# Replacements in a nanobody against ribosomal protein bS6

The starting design is a nanobody modelled against bS6, a protein of the small ribosomal subunit, from Verrucomicrobiota. All structures and binding changes described here come from computation, with no laboratory measurement.

Target sequence: MKTRNYSATIVIDPSGSEGSSNEMIPKLTEAIAQSDGEVNKVVELGQHDFAYPIKKNFTKGTYLQFEITGSPDTPGKIKEKLRLEKKVDRILIECSN

Starting nanobody: QVQLVESGGGLVQAGGSLRLSCAASGAYFSVKAMTWFRQAPGKEREFVAAVLTSIDSTTYLPSVKGRFTISRDNAKNTVYLQMSSLKPEDTAVYYCGGTRIYYTKDPKDYDYWGQGTQVTVSS

Co-folded model of the target and the binder:
Amino acid sequence: MKTRNYSATIVIDPSGSEGSSNEMIPKLTEAIAQSDGEVNKVVELGQHDFAYPIKKNFTKGTYLQFEITGSPDTPGKIKEKLRLEKKVDRILIECSN
Amino acid sequence: QVQLVESGGGLVQAGGSLRLSCAASGAYFSVKAMTWFRQAPGKEREFVAAVLTSIDSTTYLPSVKGRFTISRDNAKNTVYLQMSSLKPEDTAVYYCGGTRIYYTKDPKDYDYWGQGTQVTVSS
């Protein structure tokens, strides 16, 4: 079984009670686990306004960085699992080695 | 500065139960997660369970999930590890760690450590 280390930057909508890091981190961690990934570290990088908001009521984001061990298929599975999550604006996944 | 003191370790027979406590003092508000690690002789510290300080969000080492429960009492600044169905392979020194990162299994990311409490599970 081949393993890979990934860094996933997930940008979430901080609006309302559902958008807090406390609420979203467990949810995102479970989604990653269901995508054949093991979360090893989660860091809140900060909250920033978008220069070019995509959604009208989603004008700023909280940036979360996840360090993940998974399979070569894990990035695609994460993106598919989170595709319809309204609180998730952007997902950038890089192989960290 | 946060100081952590573990207690509740001891000798117990396989199948038994123990409850570990980790009392925190000092600037606890800066800690995002409280985590139990364990270290068996000749091995590196191993993540066991973590809980966030602001919400009941918990994560467990797969081999202890369903047997161990981490919990917190923020009024007492104390984190507990309820251990059940103990096995000889659970024998280790158990350490409480505090971190300013929302979650990490890497001991190097922990700013605060207790001195440890020995758990010995006899067969």

Numbering runs sequentially along each chain, without an antibody scheme, and every replacement is in the nanobody.

The nanobody's CDR3 loop lies along a target strand, with backbone hydrogen bonds from Tyr102 and Tyr103 to target Val42 and from Lys105 to target Asn40. Its Lys105 and Asp109 form salt bridges with target Glu38 and Lys41, respectively. Its CDR2 loop meets a target helix at Asn22 and Pro26.

## Arg100Lys and Tyr103Phe

What happens when CDR3 swaps one positive side chain for another and loses a hydroxyl? Arg100 has no stable target contact, while Tyr103 rests against target Val39, Asn40 and Val42.

Result: Predicted affinity rises, and this variant becomes the running best. Phe103 keeps the tyrosine's contacts, Lys100 stays out of the interface, and the nanobody's Ile55 leaves target Asn22. A less polar ring may suit the valines, though this pair cannot separate the two effects.

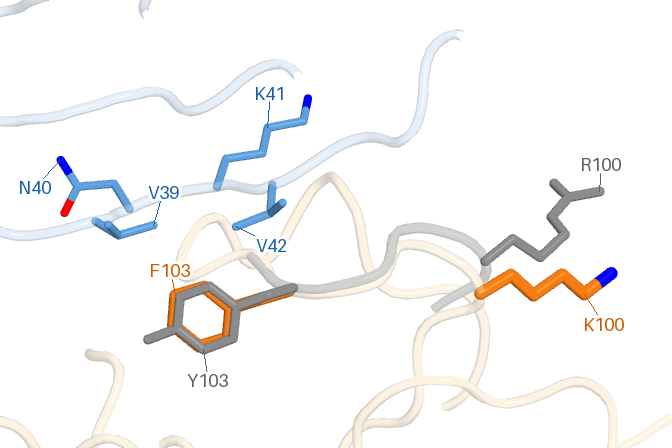
Tyr103Phe and Arg100Lys near target Val39 to Val42, with old side chains gray, new ones orange and target residues blue. In every panel, a dashed line is a polar contact in that particular model; some don't hold up in repeat predictions, and the text doesn't count them.

## Leu52Gln and Ile55Trp

How does CDR2 respond to an amide and a large ring? Leu52 makes no lasting target contact, and Ile55 now touches target Pro26.

Result: The pair comes out far ahead in the prediction and is carried forward. Trp55 spreads over target Asn22, Ile25 and Pro26, while Gln52 has no steady partner. The nanobody's Tyr102 trades a hydrogen bond to target Asn22 for a backbone bond to Val42. Either replacement could be responsible.

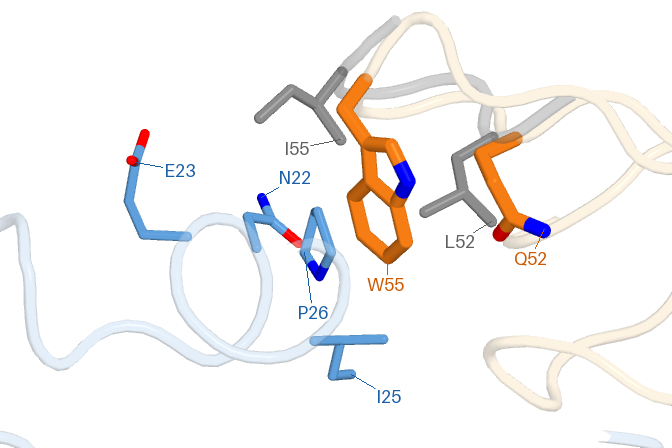
Ile55Trp and Leu52Gln with target Asn22, Glu23, Ile25 and Pro26.

## Ile101Gly and Phe103Leu

What is the effect of shrinking two CDR3 side chains? Ile101 lies against target Lys41 and Val43, and Phe103 against Val39, Asn40 and Val42.

Result: Predicted affinity falls sharply, and no reliable binding arrangement emerges. Less nonpolar surface and a floppier backbone may both contribute.

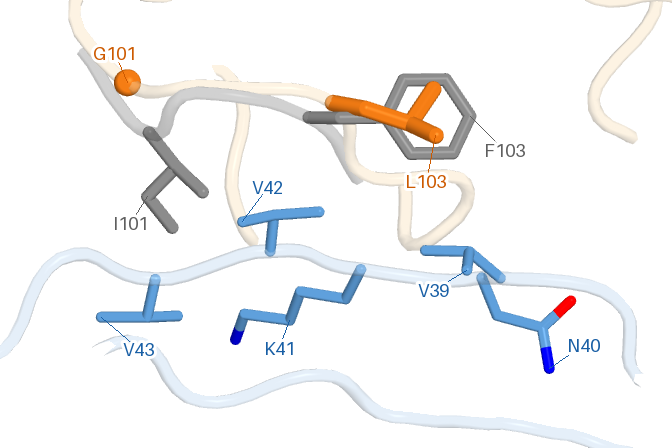
Phe103Leu and Ile101Gly beside target Val39 to Val43.

## Ile101Phe and Phe103Tyr

What if those positions grow instead? Ile101, on target Lys41 and Val43, becomes aromatic, and Phe103, on Val39, Asn40 and Val42, regains its hydroxyl.

Result: This variant ranks far lower, with its placement on the target uncertain. Crowding at 101 or added polarity at 103 could be the cause.

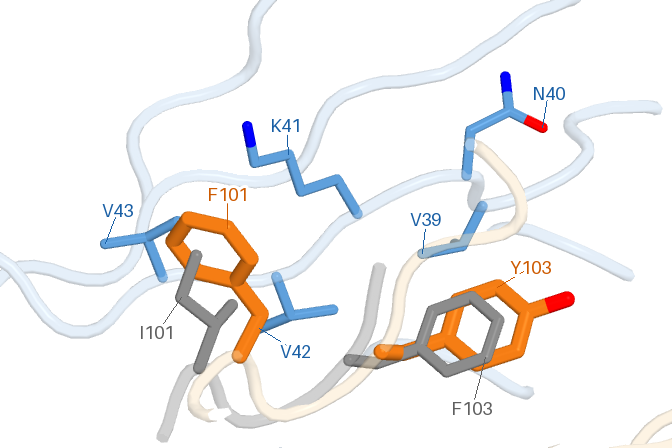
Phe103Tyr and Ile101Phe along target Val39 to Val43.

## Tyr102Ser and Asp109Tyr

How does the design fare with one tyrosine removed and another added? Tyr102 touches target Ser21, Ile25, Val42 and Glu44, and Asp109 pairs with target Lys41.

Result: The replacements are predicted to weaken binding greatly, and the complex cannot be modelled with confidence. Serine probably cannot span helix and strand, and tyrosine lacks the charge for a salt bridge.

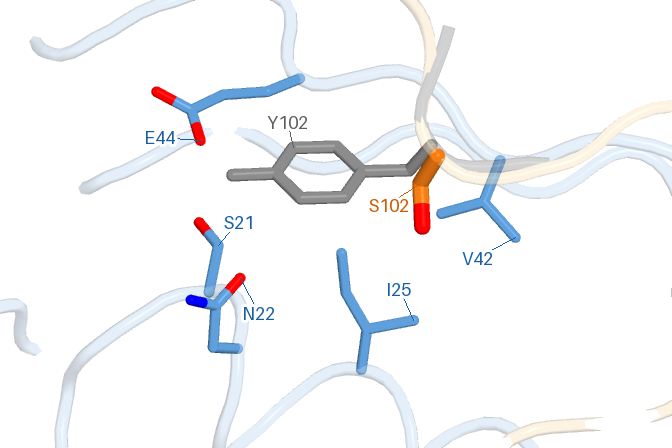
Tyr102Ser, laid onto the earlier design's pose, with target Ser21, Asn22, Ile25, Val42 and Glu44.

## Phe103Tyr

What does a hydroxyl at 103 do by itself? Phe103 covers target Val39, Asn40 and Val42 and bonds to Val42 through its backbone.

Result: The variant comes out far behind in the prediction. Tyr103 keeps the same partners, although the nanobody's Ile101 loses target Val43. The contacts explain little of so large a drop, but placing a hydroxyl near nonpolar surface may cost it favorable bonds to water.

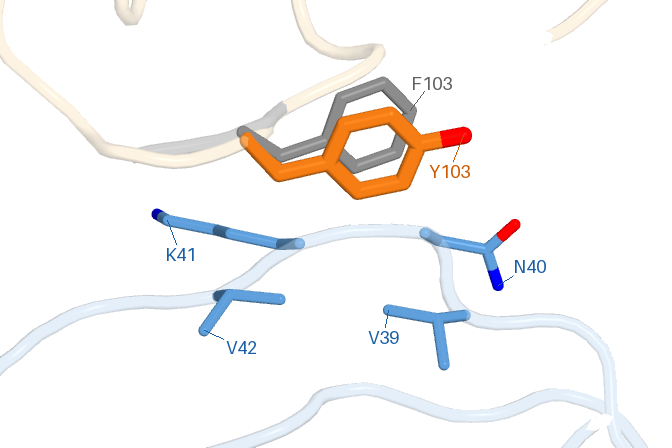
Phe103Tyr against target Val39 to Val42.

## Phe103Leu

How does a branched nonpolar side chain compare with the ring? Again only Phe103 changes, where it meets target Val39, Asn40 and Val42.

Result: Predicted affinity falls steeply. Leu103 holds both valines but misses Asn40. The nanobody's Ile101 also loses target Val43, and Tyr102 loses its backbone bond to Val42. Together with the tyrosine result, this suggests the site favors a side chain that is both broad and nonpolar.

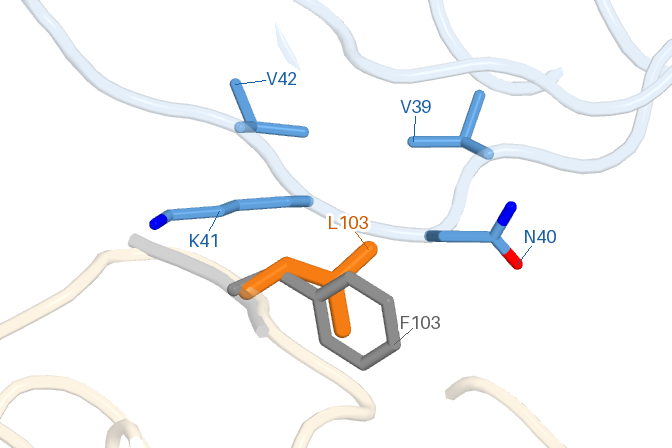
Phe103Leu against target Val39 to Val42.

## Ile101Pro and Tyr102Val

What do proline and valine do at neighboring positions? Ile101 contacts target Lys41 and Val43, while Tyr102 reaches Ser21, Ile25, Val42 and Glu44.

Result: The prediction ranks this pair much lower. Pro101 retains only Lys41, and Val102 keeps Ile25 and Val42, including the backbone bond. The nanobody's Trp55 slips off target Pro26. Shorter side chains probably leave too much of the site uncovered.

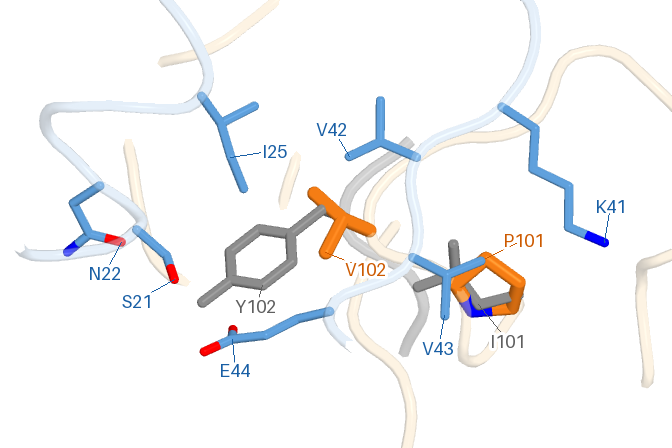
Tyr102Val and Ile101Pro with target Ser21, Asn22, Ile25 and Lys41 to Glu44.

## Phe103Gly and Thr104Val

What follows from removing the ring and making its neighbor nonpolar? Phe103 sits on target Val39, Asn40 and Val42, and Thr104 on Lys41.

Result: Predicted affinity drops heavily, leaving no dependable model of the complex. Losing the ring fits the earlier results at 103, while the valine's effect remains unknown.

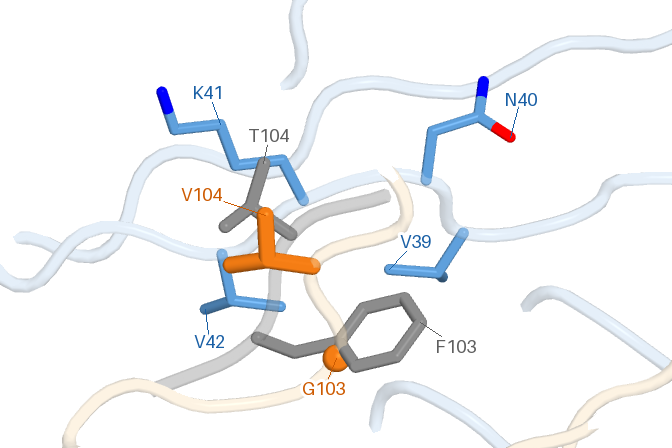
Phe103Gly and Thr104Val near target Val39 to Val42.

## Trp55Ile

What happens if position 55 returns to isoleucine while Gln52 stays? Trp55 lies across target Asn22, Ile25 and Pro26.

Result: The replacement is predicted to strengthen binding, giving a new running best. Ile55 touches only Asn22, and the nanobody's Lys32, in CDR1, gains a salt bridge to target Glu44. Meanwhile Ile101 loses target Val43, and Tyr102 loses Ser21 and its backbone bond to Val42. The smaller residue may let the nanobody settle differently.

This variant differs from the one before the CDR2 pair only by Leu52Gln, so that replacement earns the credit for the earlier large gain. Direct contacts do not explain it, and an effect on loop shape is possible.

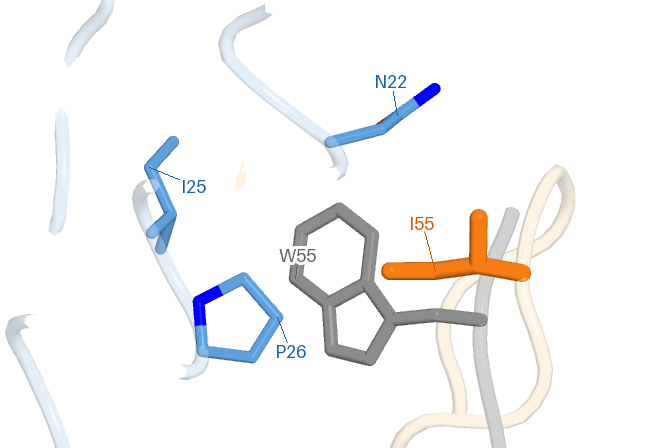
Trp55Ile beside target Asn22, Ile25 and Pro26.

## Tyr102Met and Phe103Glu

What if both rings give way to flexible side chains? Tyr102 now contacts target Ile25, Val42 and Glu44, and Phe103 contacts Val39, Asn40 and Val42.

Result: The variant lands far behind in the prediction, without a trustworthy bound position. A charge beside the valines is probably unfavorable, and methionine may add to the loss.

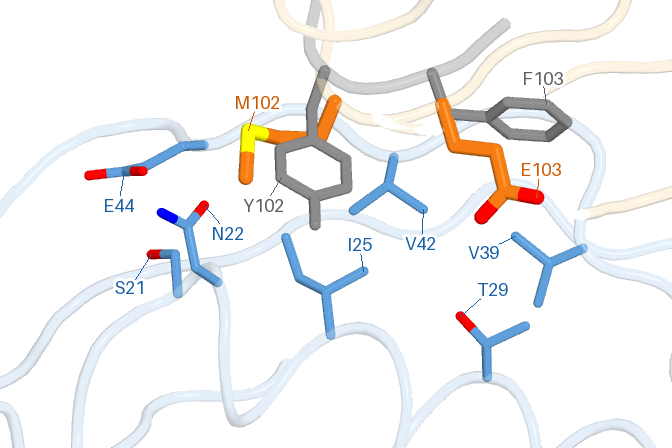
Tyr102Met and Phe103Glu with target Ser21, Asn22, Ile25, Thr29, Val39, Val42 and Glu44.

## Ser54Asn and Ile55Leu

How does the helix receive two conservative CDR2 replacements? Ser54 only grazes target Asn22, and Ile55 rests against it.

Result: Predicted affinity falls, so neither is kept. Asn54 and Leu55 meet Asn22 much as their predecessors do, leaving the decline unexplained by contacts.

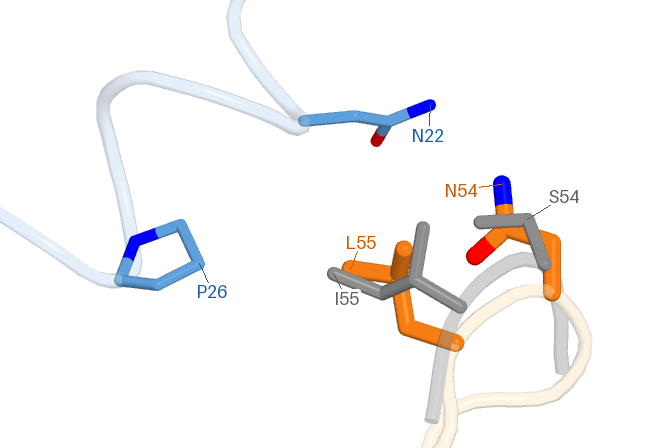
Ile55Leu and Ser54Asn near target Asn22 and Pro26.

## Lys32Arg and Ser54Asn

What does arginine in CDR1 do alongside Asn54? Lys32 forms the salt bridge with target Glu44, and Ser54 brushes Asn22.

Result: Predicted affinity is essentially unchanged, and the running best stays. Arg32 keeps the bridge and adds a hydrogen bond to target Asn22, which Asn54 only skims. Either positive side chain seems to serve. The result also hints that Leu55 causes the preceding decline, though neither variant isolates it.

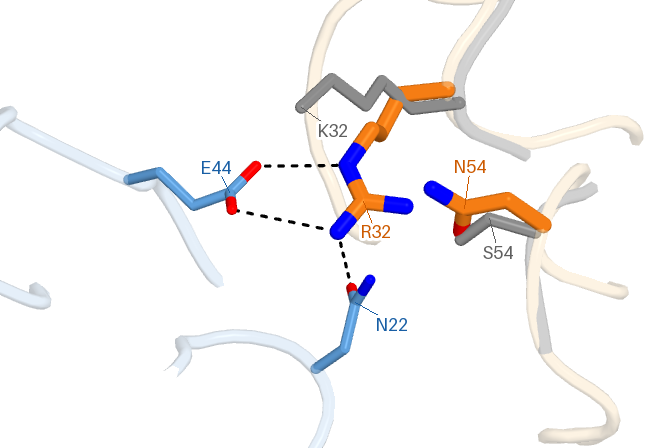
Lys32Arg and Ser54Asn with target Asn22 and Glu44.

## Ser54Asn and Thr104Arg

What happens when Asn54 accompanies an arginine in CDR3? Ser54 is in faint contact with target Asn22, and Thr104 leans on Lys41.

Result: Binding is predicted to weaken greatly, and the nanobody's position becomes uncertain. Since Asn54 appears tolerated in the preceding variant, Arg104 is the likelier cause, perhaps through its bulk or repulsion from target Lys41.

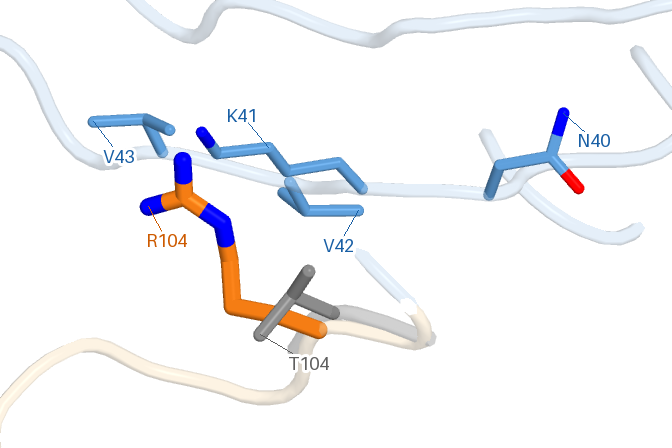
Thr104Arg, laid onto the earlier design's pose, beside target Asn40 to Val43.

## Phe103Tyr and Lys105His

How do tyrosine and histidine fare along the strand? Phe103 touches target Val39, Asn40 and Val42. Lys105 bridges to target Glu38 and meets Asn40 through both packing and a backbone bond.

Result: The pair ranks far lower and yields no convincing complex. Tyr103 alone is already costly in an earlier background, and histidine, shorter and mostly neutral, is unlikely to preserve the salt bridge.

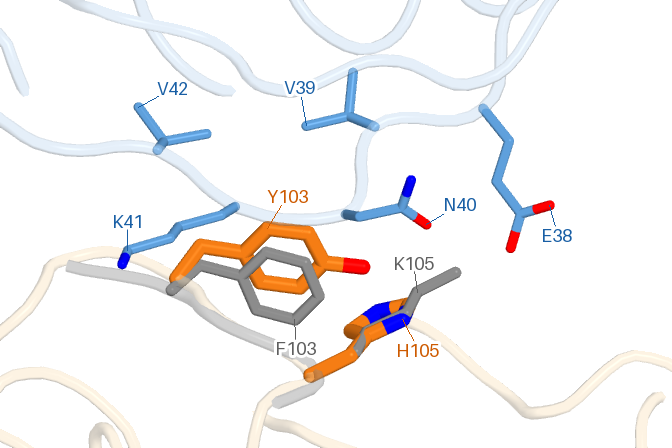
Phe103Tyr and Lys105His along target Glu38 to Val42.

## Tyr102Phe and Lys105Arg

What if the ring at 102 and the charge at 105 stay, in different forms? Tyr102 contacts target Ile25, Val42 and Glu44, and Lys105 engages Glu38 and Asn40.

Result: This variant comes out behind in the prediction. Phe102 keeps Ile25 and Val42 but loses Glu44. Arg105 retains the lysine's interactions, lies against Glu38 and adds a hydrogen bond to the target's Val39 backbone. The missing hydroxyl may matter, but arginine could also be responsible.

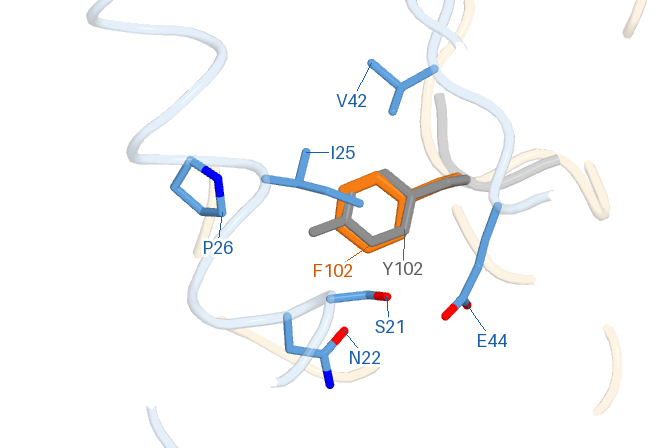
Tyr102Phe with target Ser21, Asn22, Ile25, Pro26, Val42 and Glu44.

## Tyr102Trp and Phe103Thr

What is the effect of shifting bulk from 103 to 102? Tyr102 meets target Ile25, Val42 and Glu44, and Phe103 meets Val39, Asn40 and Val42.

Result: Predicted affinity falls a long way. Trp102 touches target Ile25, Pro26 and Glu44 and hydrogen-bonds to Asn22 and the Val42 backbone, while Thr103 keeps only Val42. Added helix contact apparently cannot offset the uncovered strand, although tryptophan may carry its own cost.

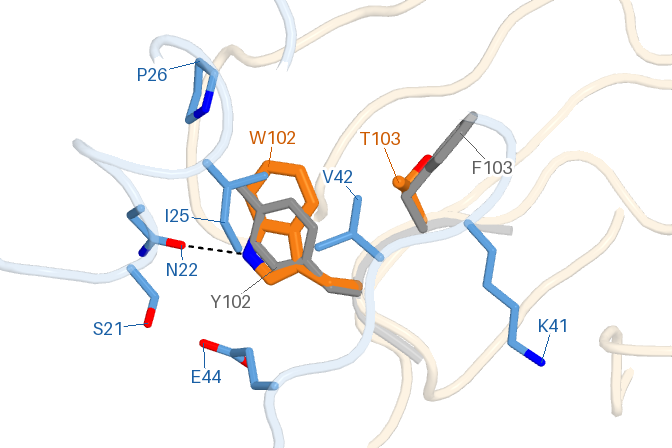
Tyr102Trp and Phe103Thr with target Ser21, Asn22, Ile25, Pro26, Lys41, Val42 and Glu44.

## Tyr102Gln and Asp109Glu

How do an amide at 102 and a longer acid at 109 perform? Tyr102 lies against target Ile25, Val42 and Glu44, and Asp109 bridges to Lys41.

Result: The variant ranks much lower. Gln102 keeps Ile25 and Val42, with a backbone bond to the latter, but misses Glu44. Glu109 preserves the bridge and rests against Lys41. The nanobody's Lys105 gains a hydrogen bond to target Asn40, while Lys32 loses its bridge to Glu44. Losing both links to Glu44 is a plausible cause.

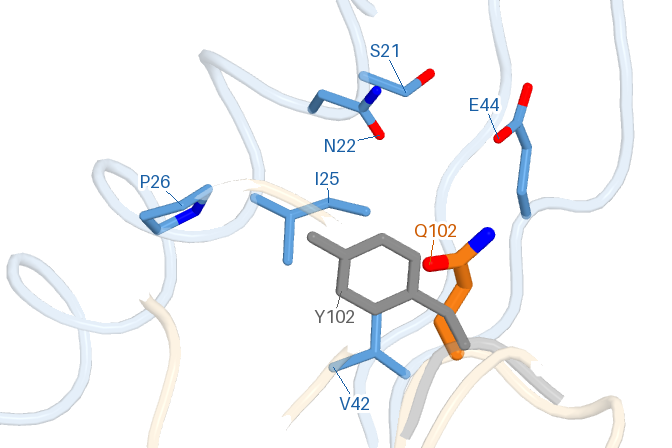
Tyr102Gln with target Ser21, Asn22, Ile25, Pro26, Val42 and Glu44.

## The design with Leu52Gln, Arg100Lys and Tyr103Phe

The overall best is the variant produced by Trp55Ile. It carries these three replacements relative to the start, ranks far higher in predicted binding and has a confidently modelled interface.

Final nanobody: QVQLVESGGGLVQAGGSLRLSCAASGAYFSVKAMTWFRQAPGKEREFVAAVQTSIDSTTYLPSVKGRFTISRDNAKNTVYLQMSSLKPEDTAVYYCGGTKIYFTKDPKDYDYWGQGTQVTVSS

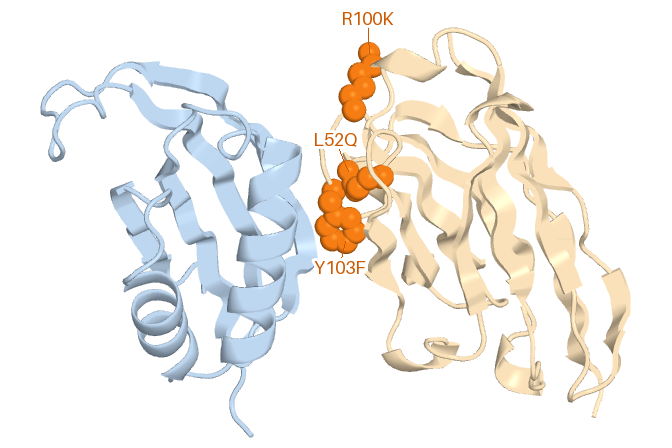
The whole final complex, with the target pale blue, the nanobody pale orange and side chains that differ from the start as orange spheres.

## What this target wants from a binder

The predictions favor a CDR3 loop that pairs with the target strand, with backbone bonds from binder positions 103 and 105 to target Val42 and Asn40. The clearest preference is phenylalanine at 103, over target Val39, Asn40 and Val42, where tyrosine and leucine each cause a large predicted loss. Tyrosine at 102 appears suited to spanning target Ile25, Val42 and Glu44, and Ile101 and Thr104 to lying against Lys41, although these positions change only in paired variants.

Around that core, the favored design has complementary charges: binder Lys32 for target Glu44, Lys105 for Glu38 and Asp109 for Lys41. In CDR2, the predictions prefer glutamine to leucine at 52, despite its lack of steady target contact, and isoleucine to tryptophan at 55.

They argue against shrinking the side chains at 101 to 103, adding polarity at 103 or placing a bulky positive residue at 104. Extra contacts alone, as Trp55 and Arg32 show, do not ensure higher predicted affinity.